Editing an antibody against a sigma-70 region 2 domain

A tryptophan sits on a helix of the target, next to arginines and a short way from a run of asparagines and lysines. It marks a mostly helical site on an RNA polymerase sigma-70 region 2 domain-containing protein from Eubacteriales, and the binder is an antibody Fv. Every structure and effect described here is computed rather than measured.

Target: MKPPLKMLIEKYRNNLYTAAFNVCKNAQDAEDVVQDTFLQYWSQKKEFETEQHIRAWLLRVAINKAKNKNNTFFQAKRVPAGGLYGNPGLPVGGVVRIV

Starting antibody: VH: EVQLVQSGAEVKKPGASVKVSCKASGYTSTLDDVYWVRQAPGQGLEWIGEIIPLVGKANFNEKFKSRATLTVDTSTSTAYLELSSLRSEDTAVYYCARGFAAEYWGQGTLVTVSS VL: DIQMTQSPSSLSASVGDRVTITCKASQNIDDYLAWFQQKPGKAPKGLIRSAKRLNSGVPSRFSGSGSGTDFTLTISSLQPEDFATYYCQQYNDDSYTFGQGTKVEIK

Structure prediction before any mutation:
Amino acid sequence: MKPPLKMLIEKYRNNLYTAAFNVCKNAQDAEDVVQDTFLQYWSQKKEFETEQHIRAWLLRVAINKAKNKNNTFFQAKRVPAGGLYGNPGLPVGGVVRIV
Amino acid sequence: EVQLVQSGAEVKKPGASVKVSCKASGYTSTLDDVYWVRQAPGQGLEWIGEIIPLVGKANFNEKFKSRATLTVDTSTSTAYLELSSLRSEDTAVYYCARGFAAEYWGQGTLVTVSS
Amino acid sequence: DIQMTQSPSSLSASVGDRVTITCKASQNIDDYLAWFQQKPGKAPKGLIRSAKRLNSGVPSRFSGSGSGTDFTLTISSLQPEDFATYYCQQYNDDSYTFGQGTKVEIK
Repeated sequence: MKPPLKMLIEKYRNNLYTAAFNVCKNAQDAEDVVQDTFLQYWSQKKEFETEQHIRAWLLRVAINKAKNKNNTFFQAKRVPAGGLYGNPGLPVGGVVRIV
Repeated sequence: EVQLVQSGAEVKKPGASVKVSCKASGYTSTLDDVYWVRQAPGQGLEWIGEIIPLVGKANFNEKFKSRATLTVDTSTSTAYLELSSLRSEDTAVYYCARGFAAEYWGQGTLVTVSS
Repeated sequence: DIQMTQSPSSLSASVGDRVTITCKASQNIDDYLAWFQQKPGKAPKGLIRSAKRLNSGVPSRFSGSGSGTDFTLTISSLQPEDFATYYCQQYNDDSYTFGQGTKVEIK
């Protein structure tokens, strides 16, 4: 079965956002994960037996995408101040990264 | 520091069940994934399944779906893998892992299935 | 399921050599690939996630590259402690397949 995408977005978007945010702790990244998860659902040809299978798949894919967004854990290590401000267009308040 | 301590080695007969425990210490997150992986003697790693609290149910490798049960007791920070209808091919070291990047692993539990 | 094929199955190399291990996915997995190291009698250790990101505490001689279907783990200067078996794993979907492993032996 493959229900209309609009129905799935309306029903599961908030669940996916909550799951992604709990992993990546960043609102914009969580929104990106939700969008990318529905795009992957739309573009893949896998047939699902039940809507519960679709829900579980959506949540697992979103969580995995959110794990790839979680850069802040590995950037918690001390970085020289000059290295944090290498992009001229991006304001960085000293150790704006984690810590 | 996070440690994962698994239950001791087990010897089982074909057709029996085994339940392996994985207790976390120094670990307080209830939202973390729990992964189960096995390794038969001289063989590679094989993913069994996972439980993600936010999904609300376990996800299994299809090979194990009919015989495996995953649970978590949050009050004791202990995860469990139960595998039923054991066969000699199920002889392996069973590992649990936790963390966002599977950075914490248990020491492994040898399960031997023999007549 | 997505199949993961590693090459070679084993190799022998000398300390200081550059070692390259490949992993091929049966379909596109973008960058949802992890590398693990396992020494005899020990649990696996995560080296790399997202195809290229080193986990905390992993020496900088390890690097990952690739996306889509073709991935590489490189050890730039092999050390005695790198004698181990290495596994790739995909996590692009809900099936989490491992490659069959590559055993690295010190000559």

Numbering is sequential along each chain, not by an antibody convention. Antibody residues are marked heavy-chain or light-chain, and unmarked residues belong to the target. Each round edits the incumbent, the best design so far, and is compared with it.

Round 1. What does light-chain D31R, in CDR-L1, do? Prediction: binding is much weaker. The aspartate hydrogen-bonds to Asn68, and the arginine variant has no reliable pose. A long, positive side chain may not fit this lysine-rich neighbourhood as the antibody currently sits. The starting design remains the incumbent.

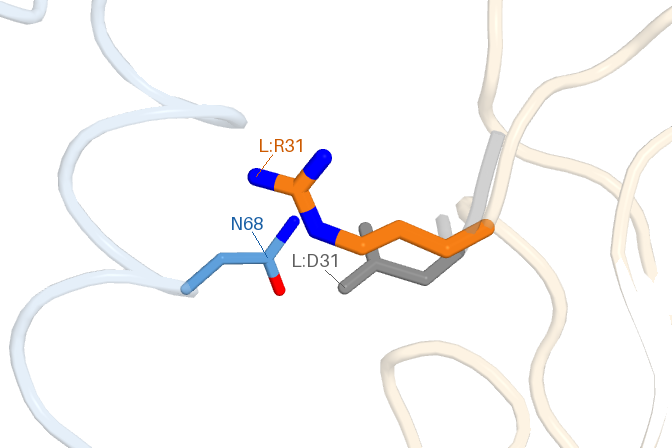
Light-chain D31R near Asn68, with the old side chain gray, the new one orange and target residues blue. Each close-up shows one of several predicted models, with close polar atoms joined by dashes; some don't hold up in repeat predictions, and the text doesn't count them.

Round 2. How does light-chain Y96F, in CDR-L3, fare? Prediction: the edit is expected to reduce affinity. The tyrosine lies against Asn64 and hydrogen-bonds to it, whereas the variant cannot be placed with confidence. Phenylalanine keeps the ring but lacks the hydroxyl, so that polar group probably matters. The tyrosine stays.

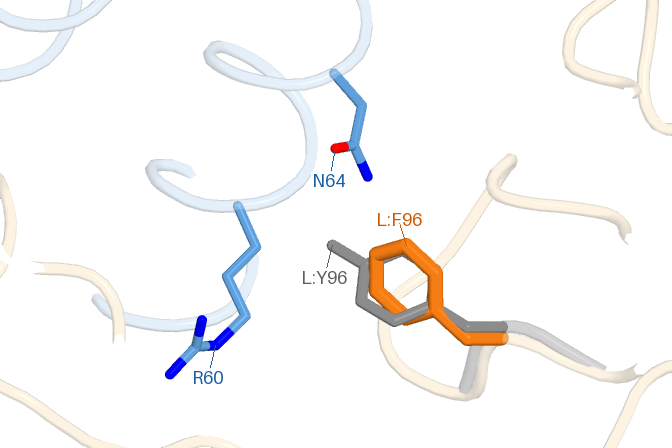
Light-chain Y96F laid onto the earlier pose, with Arg60 and Asn64.

Round 3. What follows from heavy-chain E103I, in CDR-H3? Prediction: the modelled interaction gets stronger. Neither the glutamate nor the isoleucine touches the target consistently, so contacts do not explain the gain. The pose shifts, which suggests an indirect effect through the loop. E103I joins the incumbent.

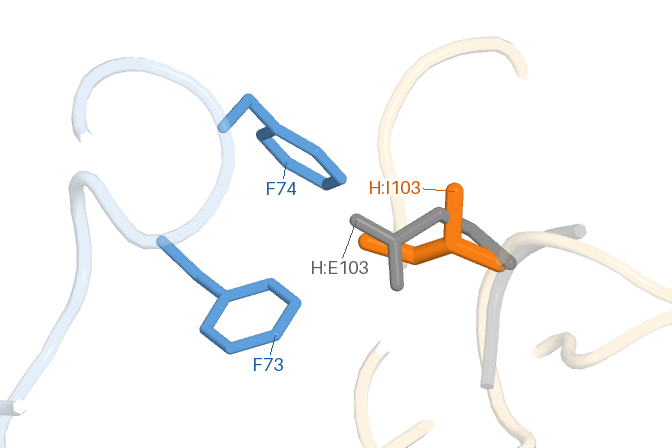
Heavy-chain E103I with Phe73 and Phe74, the old binder laid onto the new pose.

Round 4. What if heavy-chain D33N, in CDR-H1, comes with light-chain D31R? Prediction: affinity falls sharply. The heavy-chain aspartate forms a salt bridge with Lys67, and the light-chain one bonds to Asn68. Without them no dependable pose emerges. D31R alone was already costly, so this says little about D33N. Both edits are dropped.

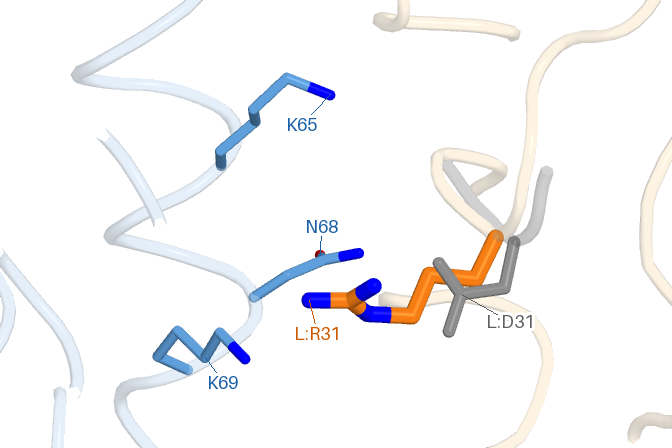
Light-chain D31R laid onto the earlier pose, with Lys65, Asn68 and Lys69.

Round 5. And light-chain D31R with its CDR-L1 neighbour Y32F? Prediction: binding is weaker. In a shifted pose, the arginine only grazes Asn68, where the aspartate made a hydrogen bond. The phenylalanine rests on Lys65 and Asn68 just as the tyrosine did. The missing bond is a plausible cost, and the incumbent stands.

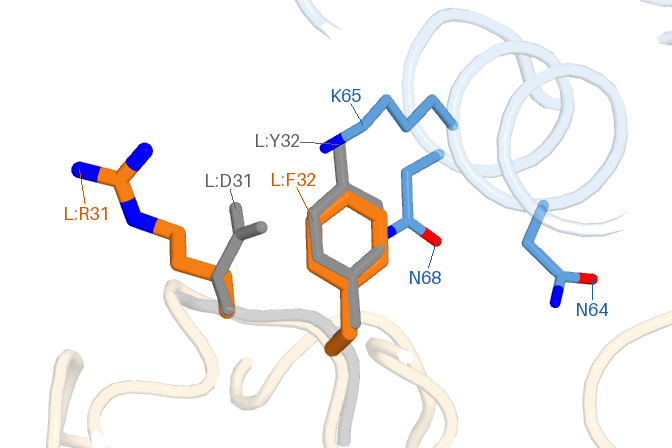
Light-chain Y32F and D31R with Asn64, Lys65 and Asn68.

Round 6. Where does light-chain D94Y, in CDR-L3, lead? Prediction: it is expected to reduce affinity greatly. The aspartate pairs with Lys46 in a target loop and lies against Trp57, the site's tryptophan. Tyrosine could in principle stack on that ring, but no credible pose results. Lost charge and added bulk are likely reasons, and the aspartate is kept.

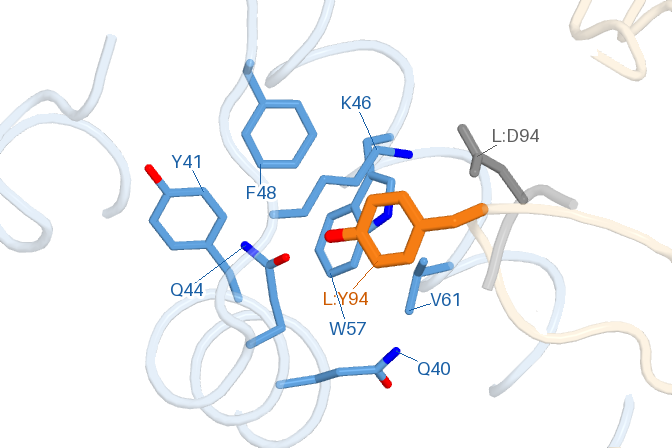
Light-chain D94Y laid onto the earlier pose, with target residues including Lys46 and Trp57.

Round 7. How do heavy-chain D33N and light-chain Y32F behave together? Prediction: affinity rises. The Lys67 salt bridge gives way to hydrogen bonds from the asparagine to Asn64 and Lys67, plausibly because an amide can both donate and accept. The light-chain ring keeps Lys65 and Asn68. As the pose moves, heavy-chain Leu31 settles against Asn22, Val23 and Ile63, while light-chain Tyr91 lets go of Asn64. Neither edit is isolated, and both enter the incumbent.

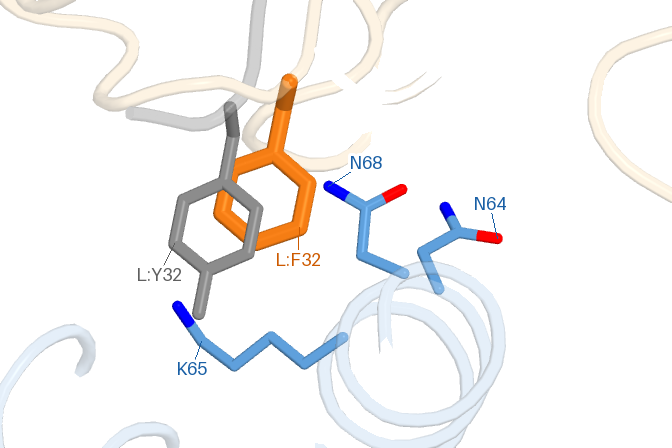
Light-chain Y32F with Asn64, Lys65 and Asn68.

Round 8. What comes of heavy-chain V55P, in CDR-H2? Prediction: the modelled interaction gets far weaker. The valine nestles against Ala56 and Leu59, a nonpolar patch, and the proline variant finds no settled position. Proline is nonpolar too, but it constrains the backbone and may bend the loop away. The valine remains.

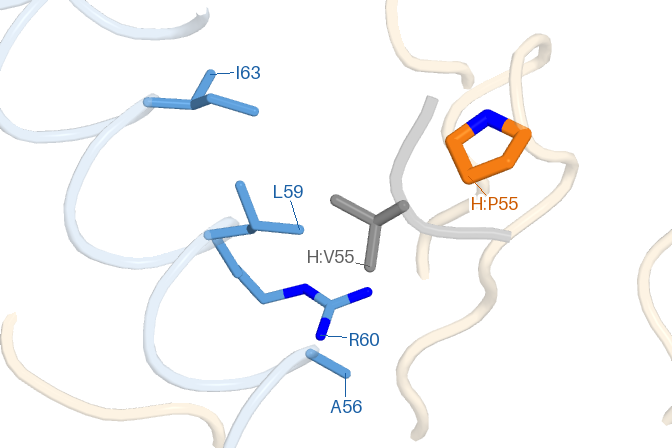
Heavy-chain V55P laid onto the earlier pose, with Ala56, Leu59, Arg60 and Ile63.

Round 9. What about heavy-chain E50Y, in CDR-H2, with light-chain Y91H, in CDR-L3? Prediction: the pair is expected to weaken binding severely. The glutamate lies along Arg60 and forms a salt bridge with it, while the light-chain tyrosine touches and hydrogen-bonds to Asn68. The variant's placement is uncertain. Losing the arginine's acidic partner could be enough, though either edit may be responsible. Neither is kept.

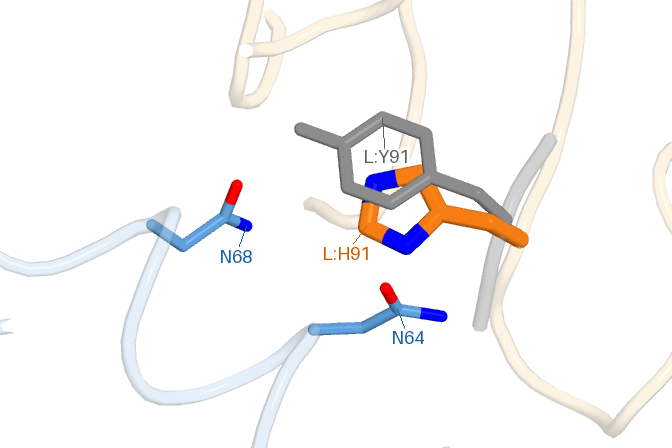
Light-chain Y91H laid onto the earlier pose, with Asn64 and Asn68.

Round 10. What is the effect of light-chain D93S, in CDR-L3? Prediction: affinity drops steeply. The aspartate only brushes Gln40, Trp57, Val61 and Asn64, yet the serine variant has no trustworthy pose. Such faint contacts do not explain the loss. The acid may shape the loop or complement the site's positive charge, and it stays.

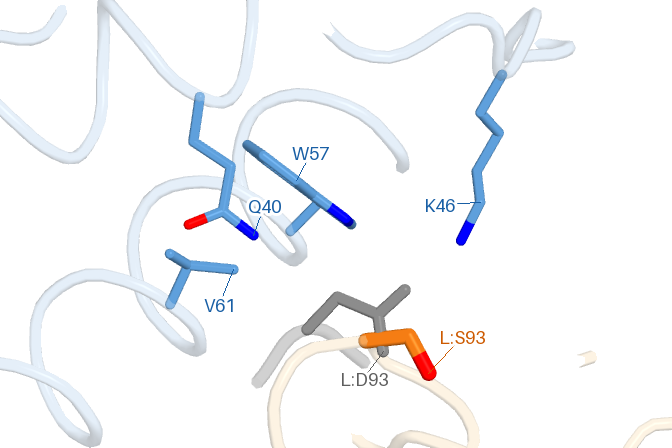
Light-chain D93S laid onto the earlier pose, with Gln40, Lys46, Trp57 and Val61.

Round 11. How does heavy-chain Y27F, in CDR-H1, combine with light-chain R53T, in CDR-L2? Prediction: binding is considerably weaker. Neither heavy-chain ring makes lasting contact with the target. The arginine reaches the backbone of Asn68 with a hydrogen bond, while the shorter threonine just skims Asn71. The pose moves, and heavy-chain Asn33 loses its bond to Asn64. Reduced reach is a possible cause, though not an isolated one. The incumbent is unchanged.

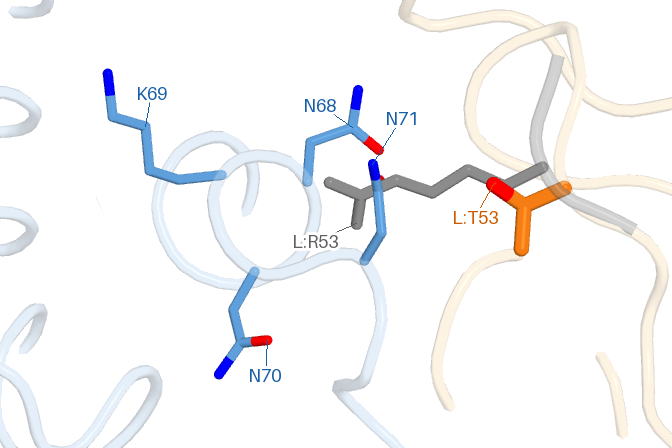
Light-chain R53T with Asn68, Lys69, Asn70 and Asn71.

Round 12. What happens with heavy-chain I52K, in CDR-H2, and light-chain S50D, in CDR-L2? Prediction: affinity falls a long way. The isoleucine fits against Arg60 and Ile63, and the serine hydrogen-bonds to Asn68. The variant yields no convincing pose. Lysine would put positive charge beside an arginine and disturb a nonpolar fit, although the new aspartate could also contribute. Both are discarded.

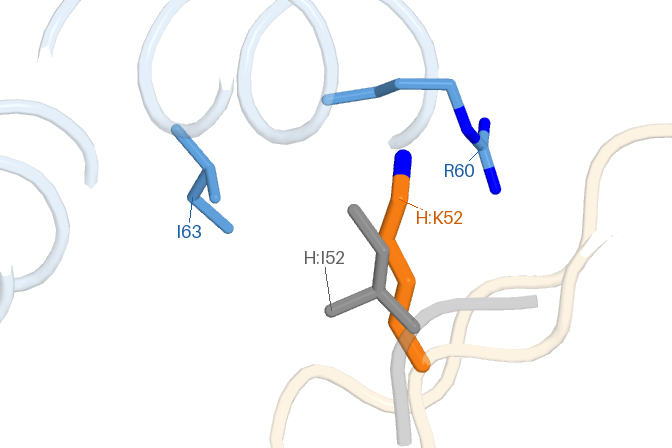
Heavy-chain I52K laid onto the earlier pose, with Arg60 and Ile63.

Round 13. What do light-chain R53L and Y96D do together? Prediction: the modelled interaction weakens greatly. The original residues hydrogen-bond to the Asn68 backbone and to Asn64, respectively, and the variant has no clear placement. Leucine's side chain cannot form such a bond, and aspartate is probably too short to stand in for tyrosine. This agrees with rounds 2 and 11, and neither edit survives.

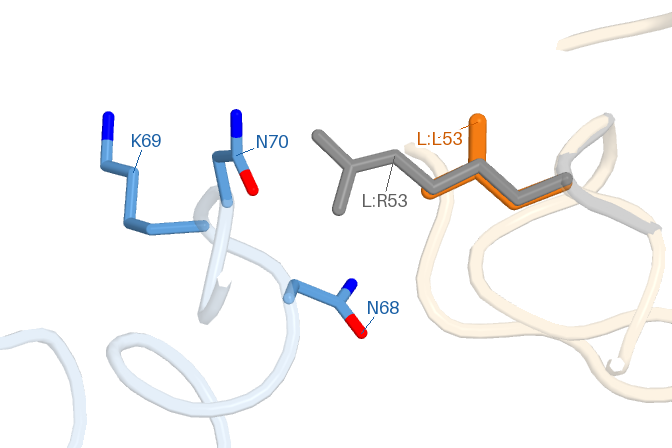
Light-chain R53L laid onto the earlier pose, with Asn68, Lys69 and Asn70.

Round 14. What results from heavy-chain A101P, in CDR-H3, with light-chain D31R? Prediction: binding is much stronger. Like the alanine, the proline has no persistent target contact. The pose shifts, and the arginine hydrogen-bonds to Thr72, where the aspartate had bonded to Asn68. Heavy-chain Phe100 trades Asn68 for Asn64, and light-chain Asp94 gains a salt bridge with Arg60. Heavy-chain Glu50 stops lying along Arg60, and heavy-chain Lys57 loses its backbone bond to it.

Proline may stiffen the loop in a way that lets the arginine find a partner. However, the background also differs from every earlier test of D31R, so neither edit can take sole credit. Both are carried forward.

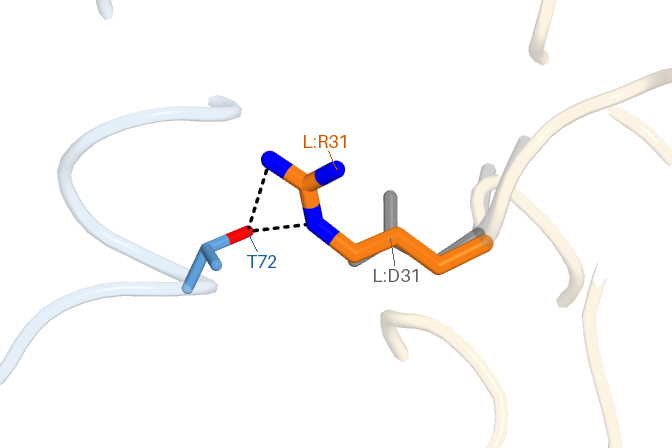
Light-chain D31R with Thr72, the old binder laid onto the new pose.

Round 15. How do heavy-chain D32Q and N33H, both in CDR-H1, fare? Prediction: they are expected to reduce affinity sharply. The aspartate is in slight contact with Lys67, and the asparagine bonds to Asn64 and Lys67. No reliable pose remains. A histidine ring may not reproduce that geometry, and losing the nearby acid may add to the cost. The incumbent holds.

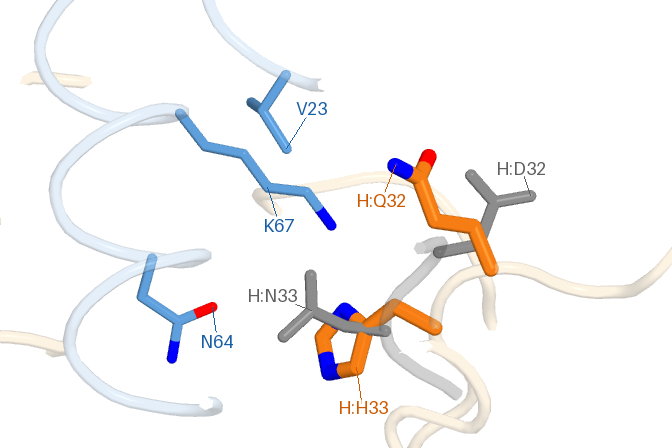
Heavy-chain D32Q and N33H laid onto the earlier pose, with Val23, Asn64 and Lys67.

Round 16. What of heavy-chain I52L with R49E in the light-chain framework? Prediction: binding is far weaker. Leucine keeps the isoleucine's contact with Ile63 but not with Arg60. The arginine only skims Asn71, and the glutamate has no stable contact. In the altered pose, heavy-chain Leu31 leaves Ile63, and heavy-chain Asn33 loses its bonds to Asn64 and Lys67. Either the changed branching or the charge reversal could be responsible. Neither is retained.

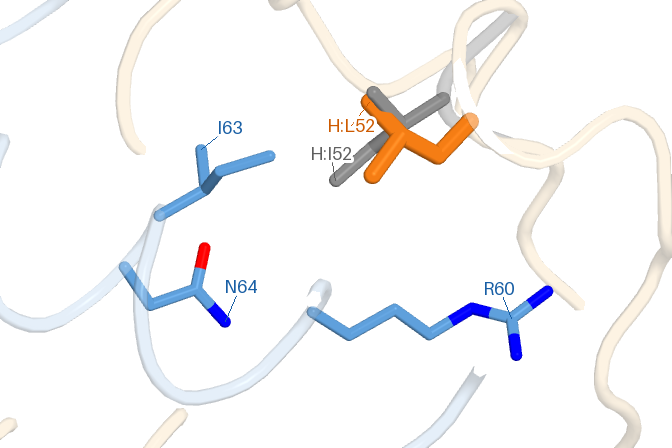
Heavy-chain I52L with Arg60, Ile63 and Asn64.

Round 17. What does heavy-chain F100D, in CDR-H3, bring? Prediction: affinity falls substantially. The ring covers Asn64 and Lys67, whereas the aspartate touches only Lys67, without a salt bridge. The pose shifts, restoring the Arg60 contacts lost in round 14 and bringing light-chain Phe32 against Lys65, but light-chain Asp94 loses Arg60. A broad side chain seems more useful here than a charge, and the phenylalanine stays.

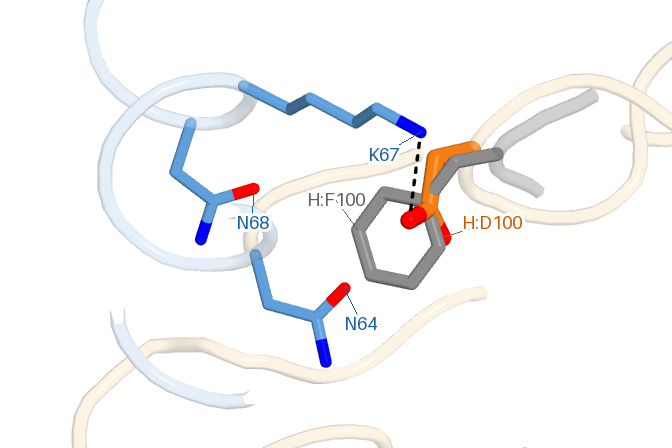
Heavy-chain F100D with Asn64, Lys67 and Asn68.

The best design is that of round 14, carrying heavy-chain D33N, A101P and E103I with light-chain D31R and Y32F. Its modelled interface is confident, and its predicted binding is much stronger than the starting design's.

Final antibody: VH: EVQLVQSGAEVKKPGASVKVSCKASGYTSTLDNVYWVRQAPGQGLEWIGEIIPLVGKANFNEKFKSRATLTVDTSTSTAYLELSSLRSEDTAVYYCARGFPAIYWGQGTLVTVSS VL: DIQMTQSPSSLSASVGDRVTITCKASQNIDRFLAWFQQKPGKAPKGLIRSAKRLNSGVPSRFSGSGSGTDFTLTISSLQPEDFATYYCQQYNDDSYTFGQGTKVEIK

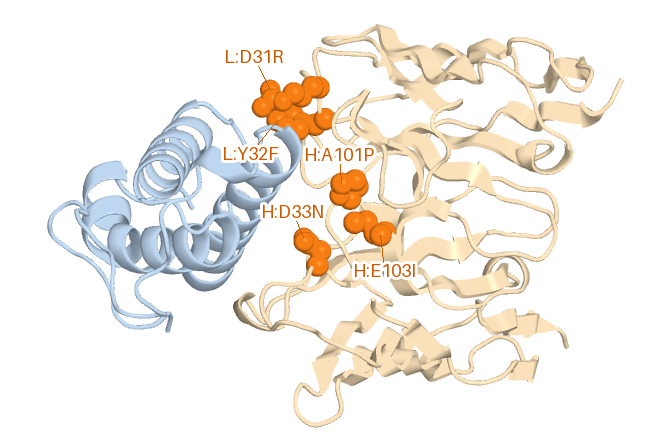
The whole final complex, target pale blue and binder pale orange, with side chains that differ from the start as orange spheres.

What does this target want? The predictions favor acids facing its positive charges: heavy-chain Glu50 at Arg60, and light-chain Asp94 at Lys46 and Arg60, with light-chain Asp93 kept alongside. They favor hydrogen-bonding side chains at Asn64, supplied by light-chain Tyr96 and by heavy-chain Asn33, which also reaches Lys67. Light-chain Arg31 suits Thr72, but is favored only in the company of the other retained edits.

Branched nonpolar residues cover the greasier patches: heavy-chain Leu31 at Val23 and Ile63, heavy-chain Ile52 at Arg60 and Ile63, and heavy-chain Val55 at Ala56 and Leu59. Aromatic rings lie over the polar helix, heavy-chain Phe100 on Asn64 and Lys67 and light-chain Phe32 on Asn68. Heavy-chain Pro101 and Ile103 belong to the favored design without steadily touching the target.

The predictions argue against removing the CDR-L3 acids or the hydroxyl of light-chain Tyr96, against proline at heavy-chain 55, and against aspartate at heavy-chain 100. Replacing heavy-chain Glu50, heavy-chain Ile52 or light-chain Arg53 also looks unfavorable, though that evidence comes only from paired edits.